A minibinder against a bacterial GAF domain-containing protein

The surface covered by the binder on this bacterial GAF domain-containing protein ran from a helix, across a short strand, to the neighbouring loops. It presented nonpolar and aromatic side chains among charged ones, several of them acidic. The binder, 74 residues long, met it mainly through its first two helices.

Target sequence: MSEIKISEHPSHEQLLAQLRALLQPGESLLTHMANMSSLLYWSLPDVNWVGFYLRDGETLHLGPFQGKPACTLIPVGNGVCGTAAREQRTMHVPDVHAFPGHIACDSASNAEVVVPVIHAGEVWGVLDVDSPIAGRFTEADVHLLEMAARLLEEHCASAAGRLFMLDKA

Starting binder sequence: QSVLSKQYEIHYKAYEIYRKEYKKLYGKDPSEKVLQKFFKAVREEIKKRGPEKLFTPEEAIELYKKALEKVLKQ

The two are predicted to dock like this:
Amino acid sequence: MSEIKISEHPSHEQLLAQLRALLQPGESLLTHMANMSSLLYWSLPDVNWVGFYLRDGETLHLGPFQGKPACTLIPVGNGVCGTAAREQRTMHVPDVHAFPGHIACDSASNAEVVVPVIHAGEVWGVLDVDSPIAGRFTEADVHLLEMAARLLEEHCASAAGRLFMLDKA
Amino acid sequence: QSVLSKQYEIHYKAYEIYRKEYKKLYGKDPSEKVLQKFFKAVREEIKKRGPEKLFTPEEAIELYKKALEKVLKQ
Repeated sequence: MSEIKISEHPSHEQLLAQLRALLQPGESLLTHMANMSSLLYWSLPDVNWVGFYLRDGETLHLGPFQGKPACTLIPVGNGVCGTAAREQRTMHVPDVHAFPGHIACDSASNAEVVVPVIHAGEVWGVLDVDSPIAGRFTEADVHLLEMAARLLEEHCASAAGRLFMLDKA
Repeated sequence: QSVLSKQYEIHYKAYEIYRKEYKKLYGKDPSEKVLQKFFKAVREEIKKRGPEKLFTPEEAIELYKKALEKVLKQ
């Protein structure tokens, strides 16, 4: 079964507007992350993975994503995702395989951008975006991904912002 | 700042310098084909040096400069 592709790649401004419209108040954070992963994956050319990791203590757990199966657990401080979480800042690595000793979960990924999702001054999770093309991401791409993370953060504080709709309020 | 985070930053700054210089020289961002050749050259130089060795900022700049020169010799 072939995947249905978006036939048009929107501008970054259009994509942000689409993301903002997609994130409906009253939906769970699980739904938001799933929708964001899907829209970003299908809208950005030459991207092979988009997803979230969720922090629980000193470990990042695989959340919603698009792409091939990935690491399920990443220690805080490990790799690009763990570094972004520990240092509470965006990490942009143009070629993960250019680093001495780097071990990636998916050897097909070359470029990676990881943006922390911050809630109440703490890293709640990270948005991770990979490409098989080294150097794929520009500063404009990083800005877009940072703004996408800010949109998700707007939903983290609300009562409807719980991970699952079944949690008690 | 962790050792790994410092290495990411060192390499990114070296890459950013040469990406900006490429755009200045040619008026456009490098194509996918140019970037593939560039990062292939970077990986080769790292392998020659020893993959376990950490970089100073100066070492990374020199390595990325050498990689860019290889691409420009096409």

All structures and effects described here came from computational assessment of the interface, and none from experiment. Each variant was made from the best design so far, called the template, and compared with it.

1. Predicted binding strength for the Tyr15His variant seemed level with that of the template. Tyr15, in the binder's first helix, lay against target Pro94, and histidine did the same. A flat ring stacks well on proline, and apparently either ring served. Tyrosine was retained.

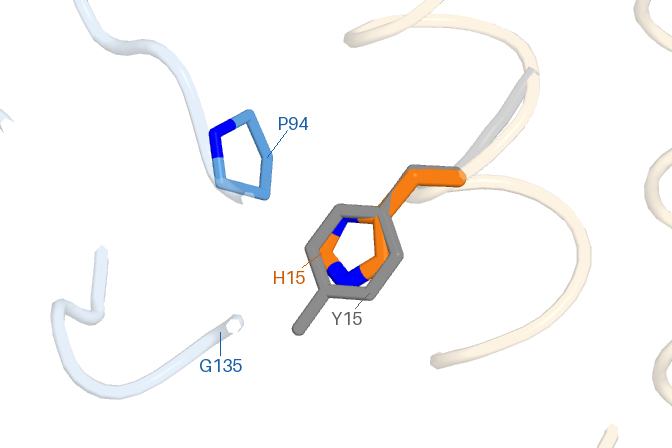
Tyr15His near target Pro94 and Gly135, with the old side chain in gray, the new one in orange and target residues in blue. Here and below, any dashes link polar atoms that lie close in one sampled model; the text counts only contacts that most of the models share.

2. The binder bearing Ser5Ala outperformed the template by a wide margin in the predictions. Serine, early in the first helix, had rested on target Glu87 and hydrogen-bonded to target Arg89. Alanine kept the packing and gave up the hydrogen bond. It favors a helix more than serine does and has no hydroxyl to strip of water, which may have outweighed that loss. Ser5Ala was carried forward.

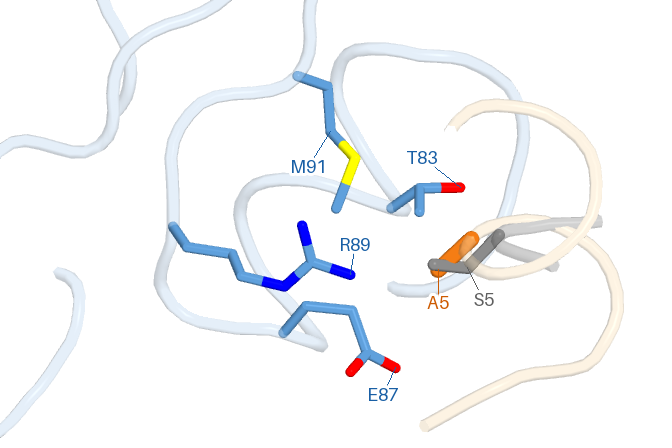
Ser5Ala with target Thr83, Glu87, Arg89 and Met91.

3. The Arg43Lys variant, built from the new template, was modelled as much the weaker binder. From the second helix, arginine had formed a salt bridge with target Asp95, leaned on target His97 and hydrogen-bonded to target Asn110. Lysine preserved the bridge and the His97 contact and touched target Ala98, but lost the bond to Asn110. Positive charge alone seemed insufficient, perhaps because arginine's broad guanidinium group can serve several partners at once. Arginine stayed.

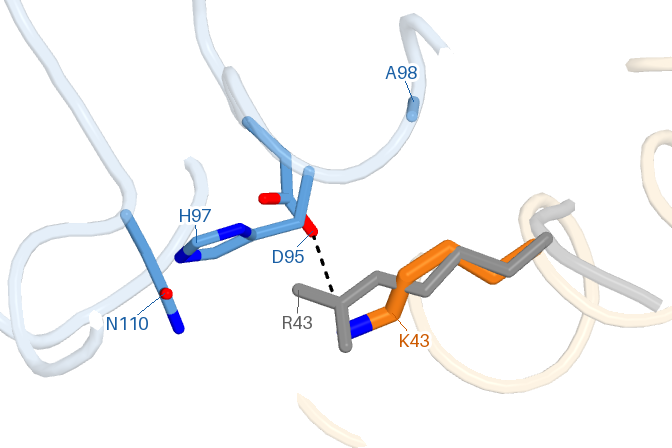
Arg43Lys with target Asp95, His97, Ala98 and Asn110.

4. Computed binding strength for the Glu32Met variant was lower than for the template. Both side chains, on the second helix, lay against target Ile133, and binder Tyr8 picked up a contact with target Met91. Methionine would ordinarily suit an isoleucine neighbour, so the contacts did not explain the decline. The mutation was dropped.

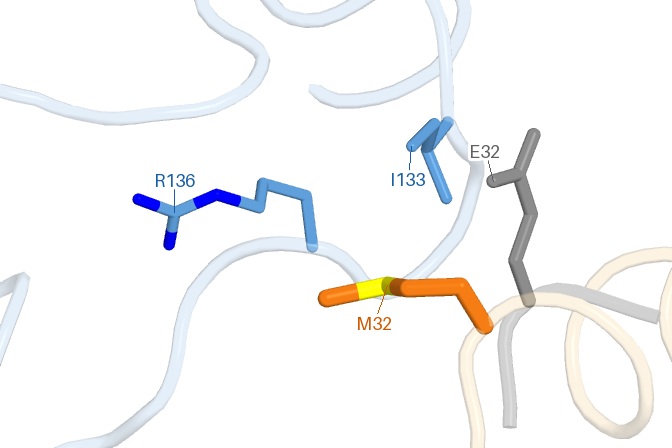
Glu32Met with target Ile133 and Arg136.

5. The binder bearing Ala5Pro was predicted to underperform the template badly. Alanine had sat against target Glu87, whereas the proline variant could not be placed reliably on the target. Proline lacks an amide hydrogen and restricts the backbone, so it may have distorted this end of the first helix. Alanine was kept.

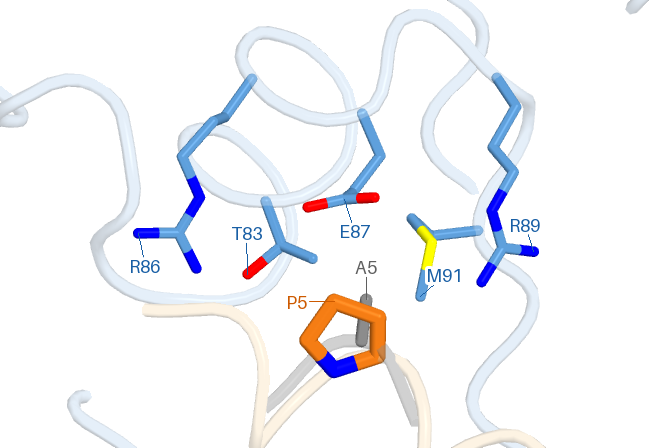
Ala5Pro with target Thr83, Arg86, Glu87, Arg89 and Met91.

6. The Leu4Asn variant was modelled as neither stronger nor weaker than the template. Leucine, near the start of the first helix, had covered target Gly79. Asparagine instead hydrogen-bonded to the backbone of target Gly77 and touched target Thr83. This edge of the interface seemed to accept polar and nonpolar contacts about equally, and the template was unchanged.

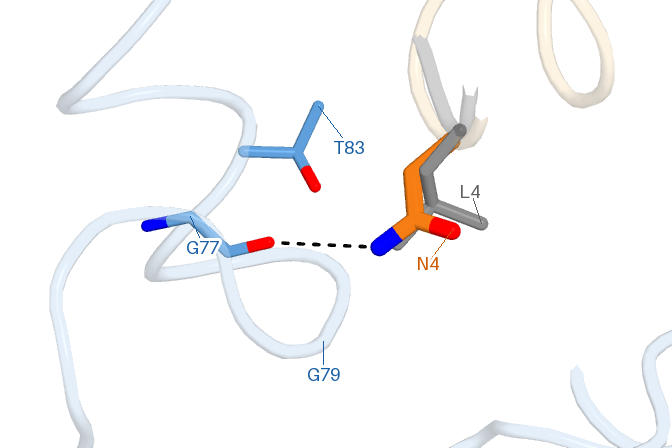
Leu4Asn with target Gly77, Gly79 and Thr83.

7. With Phe39Leu and Pro51Thr together, predicted binding strength fell far below the template's. Phe39, on the binder's second helix, had spanned target Pro94, Asp95 and Ala134, but leucine reached only Ala134. Pro51, in a binder loop, had rested on target Pro100, which threonine merely grazed. A new hydrogen bond from binder Gln36 to the backbone of target Ala134 did not compensate. Either loss of packing could have contributed, as could a looser loop, and neither mutation was kept.

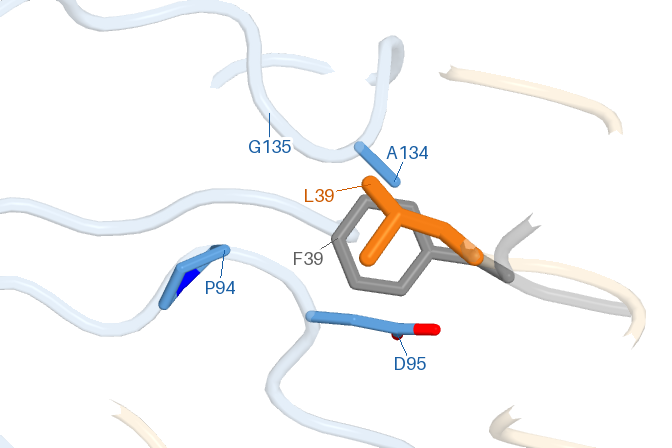
Phe39Leu with target Pro94, Asp95, Ala134 and Gly135.

8. The binder bearing Gln1Ile and Ala5Leu greatly underperformed the template in the calculations. The terminal glutamine had only brushed target Glu87 and Arg89, and isoleucine found no lasting partner. Leucine extended alanine's contact with target Glu87 to target Thr83 and Met91, and binder Tyr8 also touched Met91. The extra bulk may have kept the helix from seating properly, although the pairing left the cause open. Both mutations were discarded.

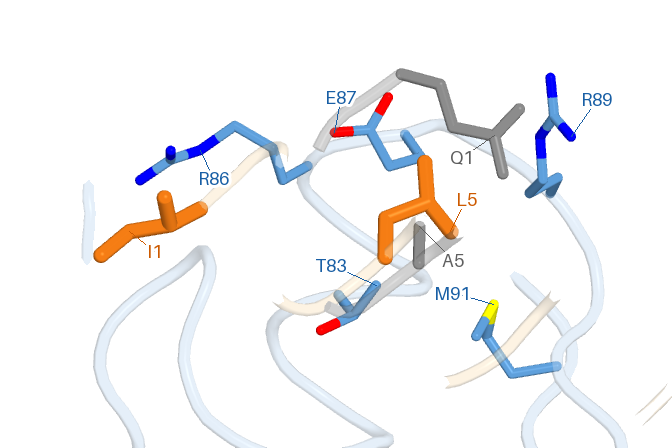
Ala5Leu and Gln1Ile with target Thr83, Arg86, Glu87, Arg89 and Met91.

9. The Arg19Tyr variant was expected to bind neither more nor less strongly than the template. Arginine, late in the first helix, had donated a hydrogen bond to the backbone of target Gly135, while tyrosine made no persistent contact. That bond seemed to contribute little, as often happens where water can substitute. Arginine remained.

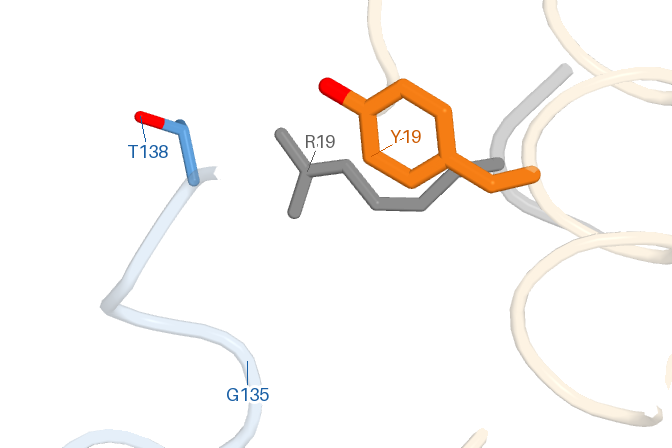
Arg19Tyr with target Gly135 and Thr138.

10. Modelled binding strength for the Tyr8Glu variant was far lower than for the template. This first-helix tyrosine had lain across a largely nonpolar patch formed by target Gly79, Val80, Thr83, Val93 and Phe99. Glutamate contacted target Met91, His92, Val93 and Phe99 and hydrogen-bonded to the His92 backbone. Elsewhere, binder Phe39 gained target Gly135, and binder Pro51 left target Pro100. Losing the ring and partly burying a charge probably cost more than the hydrogen bond returned. Tyrosine stayed.

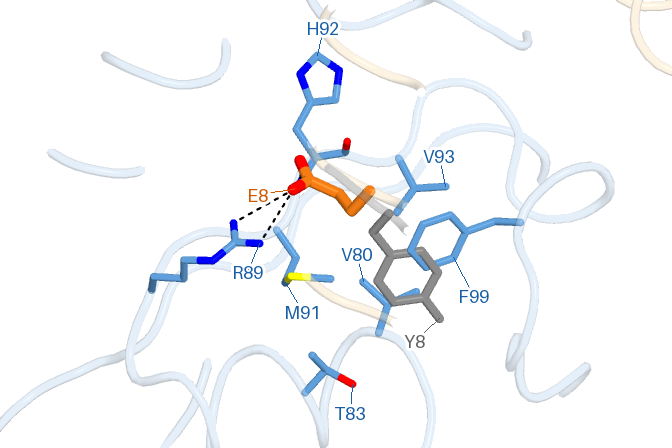
Tyr8Glu with target Val80, Thr83, Met91, His92, Val93 and Phe99.

11. The binder bearing Phe39Val performed like the template in the predictions. Valine held on to target Asp95 and Ala134 but no longer reached target Pro94, so an aromatic ring seemed dispensable here. This cast some suspicion on Pro51Thr in variant 7, although leucine's different shape might also have fitted poorly. Phenylalanine was retained.

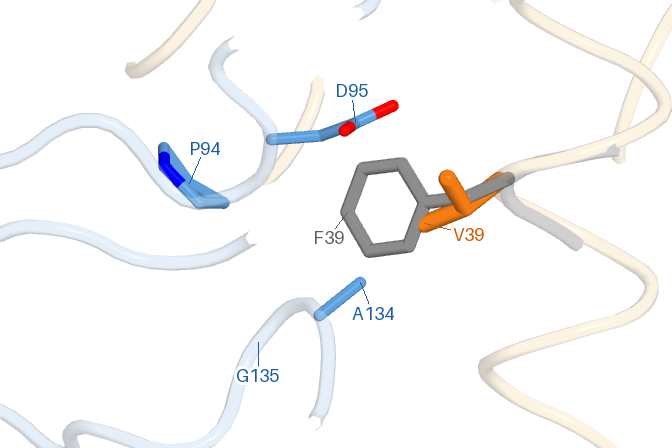
Phe39Val with target Pro94, Asp95, Ala134 and Gly135.

12. The Glu9Pro variant was computed to be a weaker binder than the template. Glutamate had formed a salt bridge with target Arg89, which proline hardly reached, and the binder shifted on the surface. Binder Ser2 lost its backbone hydrogen bond to target Glu87, and binder Leu4 met target Val80. Binder Tyr8 moved off target Gly79 and Val80 toward Met91 and the His92 backbone. Both the lost bridge and a proline within the first helix were plausible causes. Glutamate was kept.

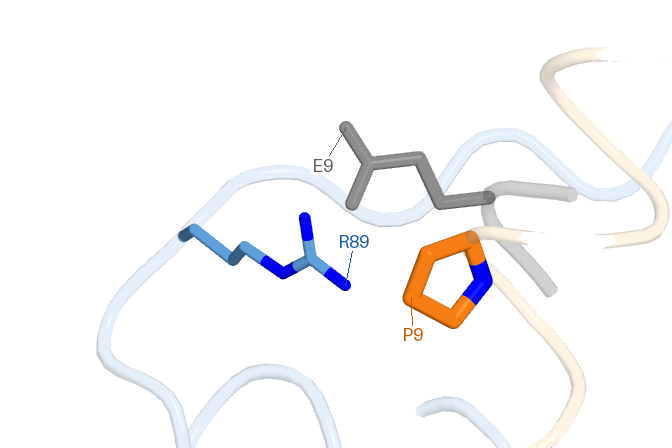
Glu9Pro with target Arg89.

13. For the variant combining His11Gln and Leu35Ala, predicted binding strength was much lower than for the template. In the first helix, glutamine preserved histidine's contact with target Phe99, added target Pro94 and Asp95, and hydrogen-bonded to the Asp95 backbone. In the second, alanine lost leucine's hold on target Gly135. Binder Tyr15 and Phe39 now touched that glycine and binder Gln7 reached target Phe99, while binder Pro51 left target Pro100. The new contacts apparently could not replace the histidine ring, the leucine, or both. Neither mutation was adopted.

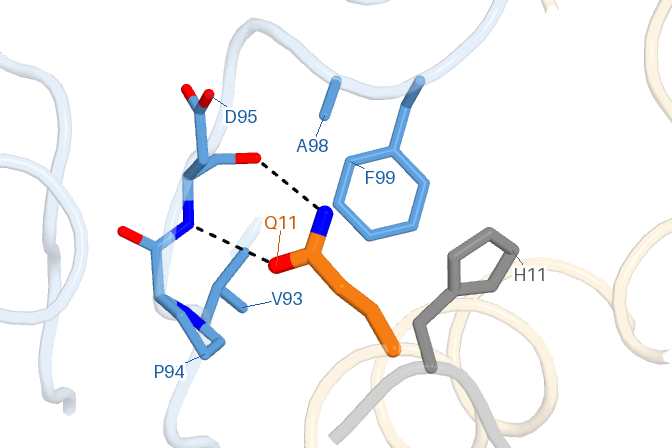
His11Gln with target Val93, Pro94, Asp95, Ala98 and Phe99.

14. The binder bearing Lys65Leu was predicted to outperform the template. Neither side chain at this third-helix position made sustained contact with the target, although binder Ile46 gained packing against target Pro100. The benefit was presumably indirect, perhaps through leucine steadying the helical bundle behind the binding face. Lys65Leu joined Ser5Ala in the template.

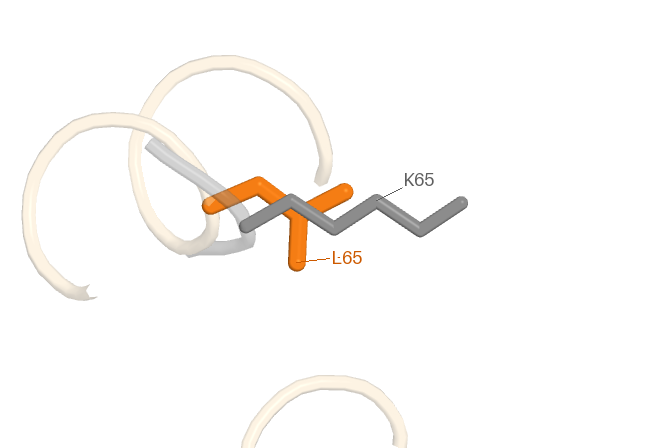
Lys65Leu, with no target residue near enough to be drawn.

15. The Ala5Val variant, built from this template, was modelled as by far the weaker binder. Valine touched target Thr83 as well as Glu87, and binder Arg43 gained target Ala98. However, binder Ser2 lost its hydrogen bond to target Glu87, and binder Leu4 and Tyr8 both came off target Gly79. The branched side chain, also less suited to a helix, seemed to prop this end away, consistent with the crowding suspected for leucine. Alanine stayed.

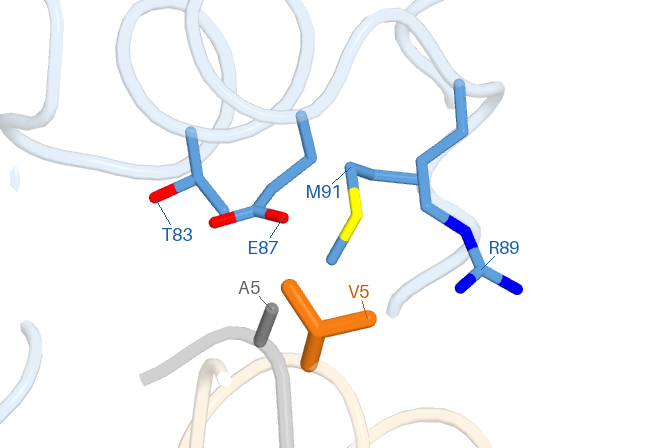
Ala5Val with target Thr83, Glu87, Arg89 and Met91.

16. With Tyr12Ile and Tyr15Leu together, expected binding strength was far below the template's. Both first-helix tyrosines had lain on target Pro94, and Tyr12 also on target His92. The variant gave no trustworthy bound arrangement from which to read new contacts. Removing both rings may have left the proline poorly covered, but the individual effects could not be separated. The pair was rejected.

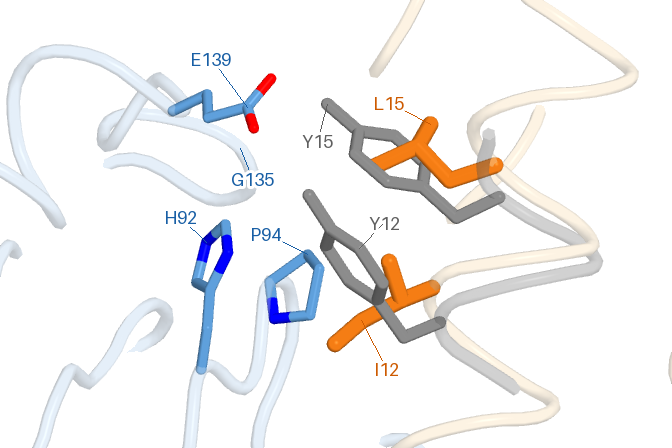
Tyr12Ile and Tyr15Leu with target His92, Pro94, Gly135 and Glu139.

17. The binder bearing Glu32Lys performed much like the template in the calculations. Glutamate had sat near the like charge of target Asp46. Lysine turned this into a salt bridge and still rested on target Ile133, but exposed ion pairs often yield little net energy. Since either charge fared better than methionine, the position may simply have suited a well-hydrated side chain. The template was unchanged.

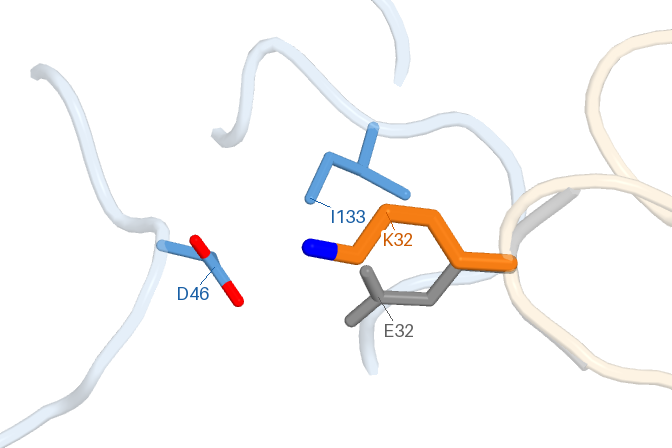
Glu32Lys with target Asp46 and Ile133.

18. The variant with Tyr12Ala and Glu32Lys, built from the same template, was predicted to be the stronger binder. Alanine kept contact with target His92 and released target Pro94, while lysine bridged to target Asp46 and packed against it and Ile133. Binder Tyr15 gained packing and a hydrogen bond at the backbone of target Gly135, and binder Ala5 reached target Met91. Binder Leu4 and Ile46 left target Gly79 and Pro100, respectively. Because Glu32Lys alone had been neutral, the gain pointed to Tyr12Ala, by itself or in concert with the lysine, perhaps because the first helix could settle closer. Both mutations were kept.

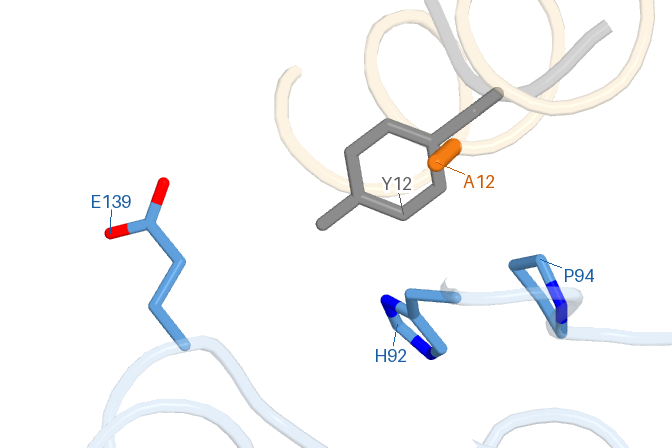
Tyr12Ala with target His92, Pro94 and Glu139.

The best design overall carried Ser5Ala, Tyr12Ala, Glu32Lys and Lys65Leu. It was predicted to bind far better than the starting design, and its interface was modelled with confidence.

Final binder sequence: QSVLAKQYEIHAKAYEIYRKEYKKLYGKDPSKKVLQKFFKAVREEIKKRGPEKLFTPEEAIELYLKALEKVLKQ

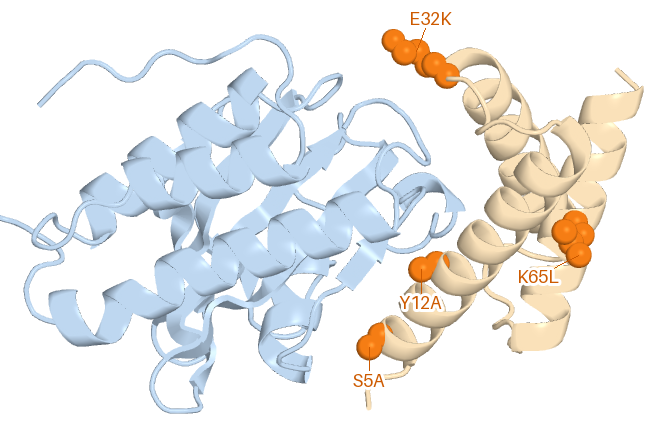
The whole final complex, with the target in pale blue, the binder in pale orange and side chains that differ from the start as orange spheres.

On the binder's first helix, the predictions favored small side chains interleaved with rings. They preferred alanine at position 5 against target Glu87 and Met91, and tyrosine at 8 on the nonpolar patch around target Val80, Val93 and Phe99. Alanine suited position 12, at least alongside binder Lys32, with a ring retained at 15 over target Pro94. On the second helix they favored arginine at 43 facing target Asp95 and a charged residue at 32, while 39 accepted phenylalanine or valine. Leucine at 65 helped from outside the interface. Binder His11, Leu35 and Pro51 seemed worth preserving, though each was changed only as part of a pair, whereas positions 4 and 19 tolerated the substitutions tried.

The predictions argued against proline in the first helix, added bulk at position 5, an acidic residue at 8, lysine at 43, and exchanging the rings at both 12 and 15 for branched aliphatic side chains. In general they appeared to favor a close fit of the helices over additional hydrogen bonds or salt bridges.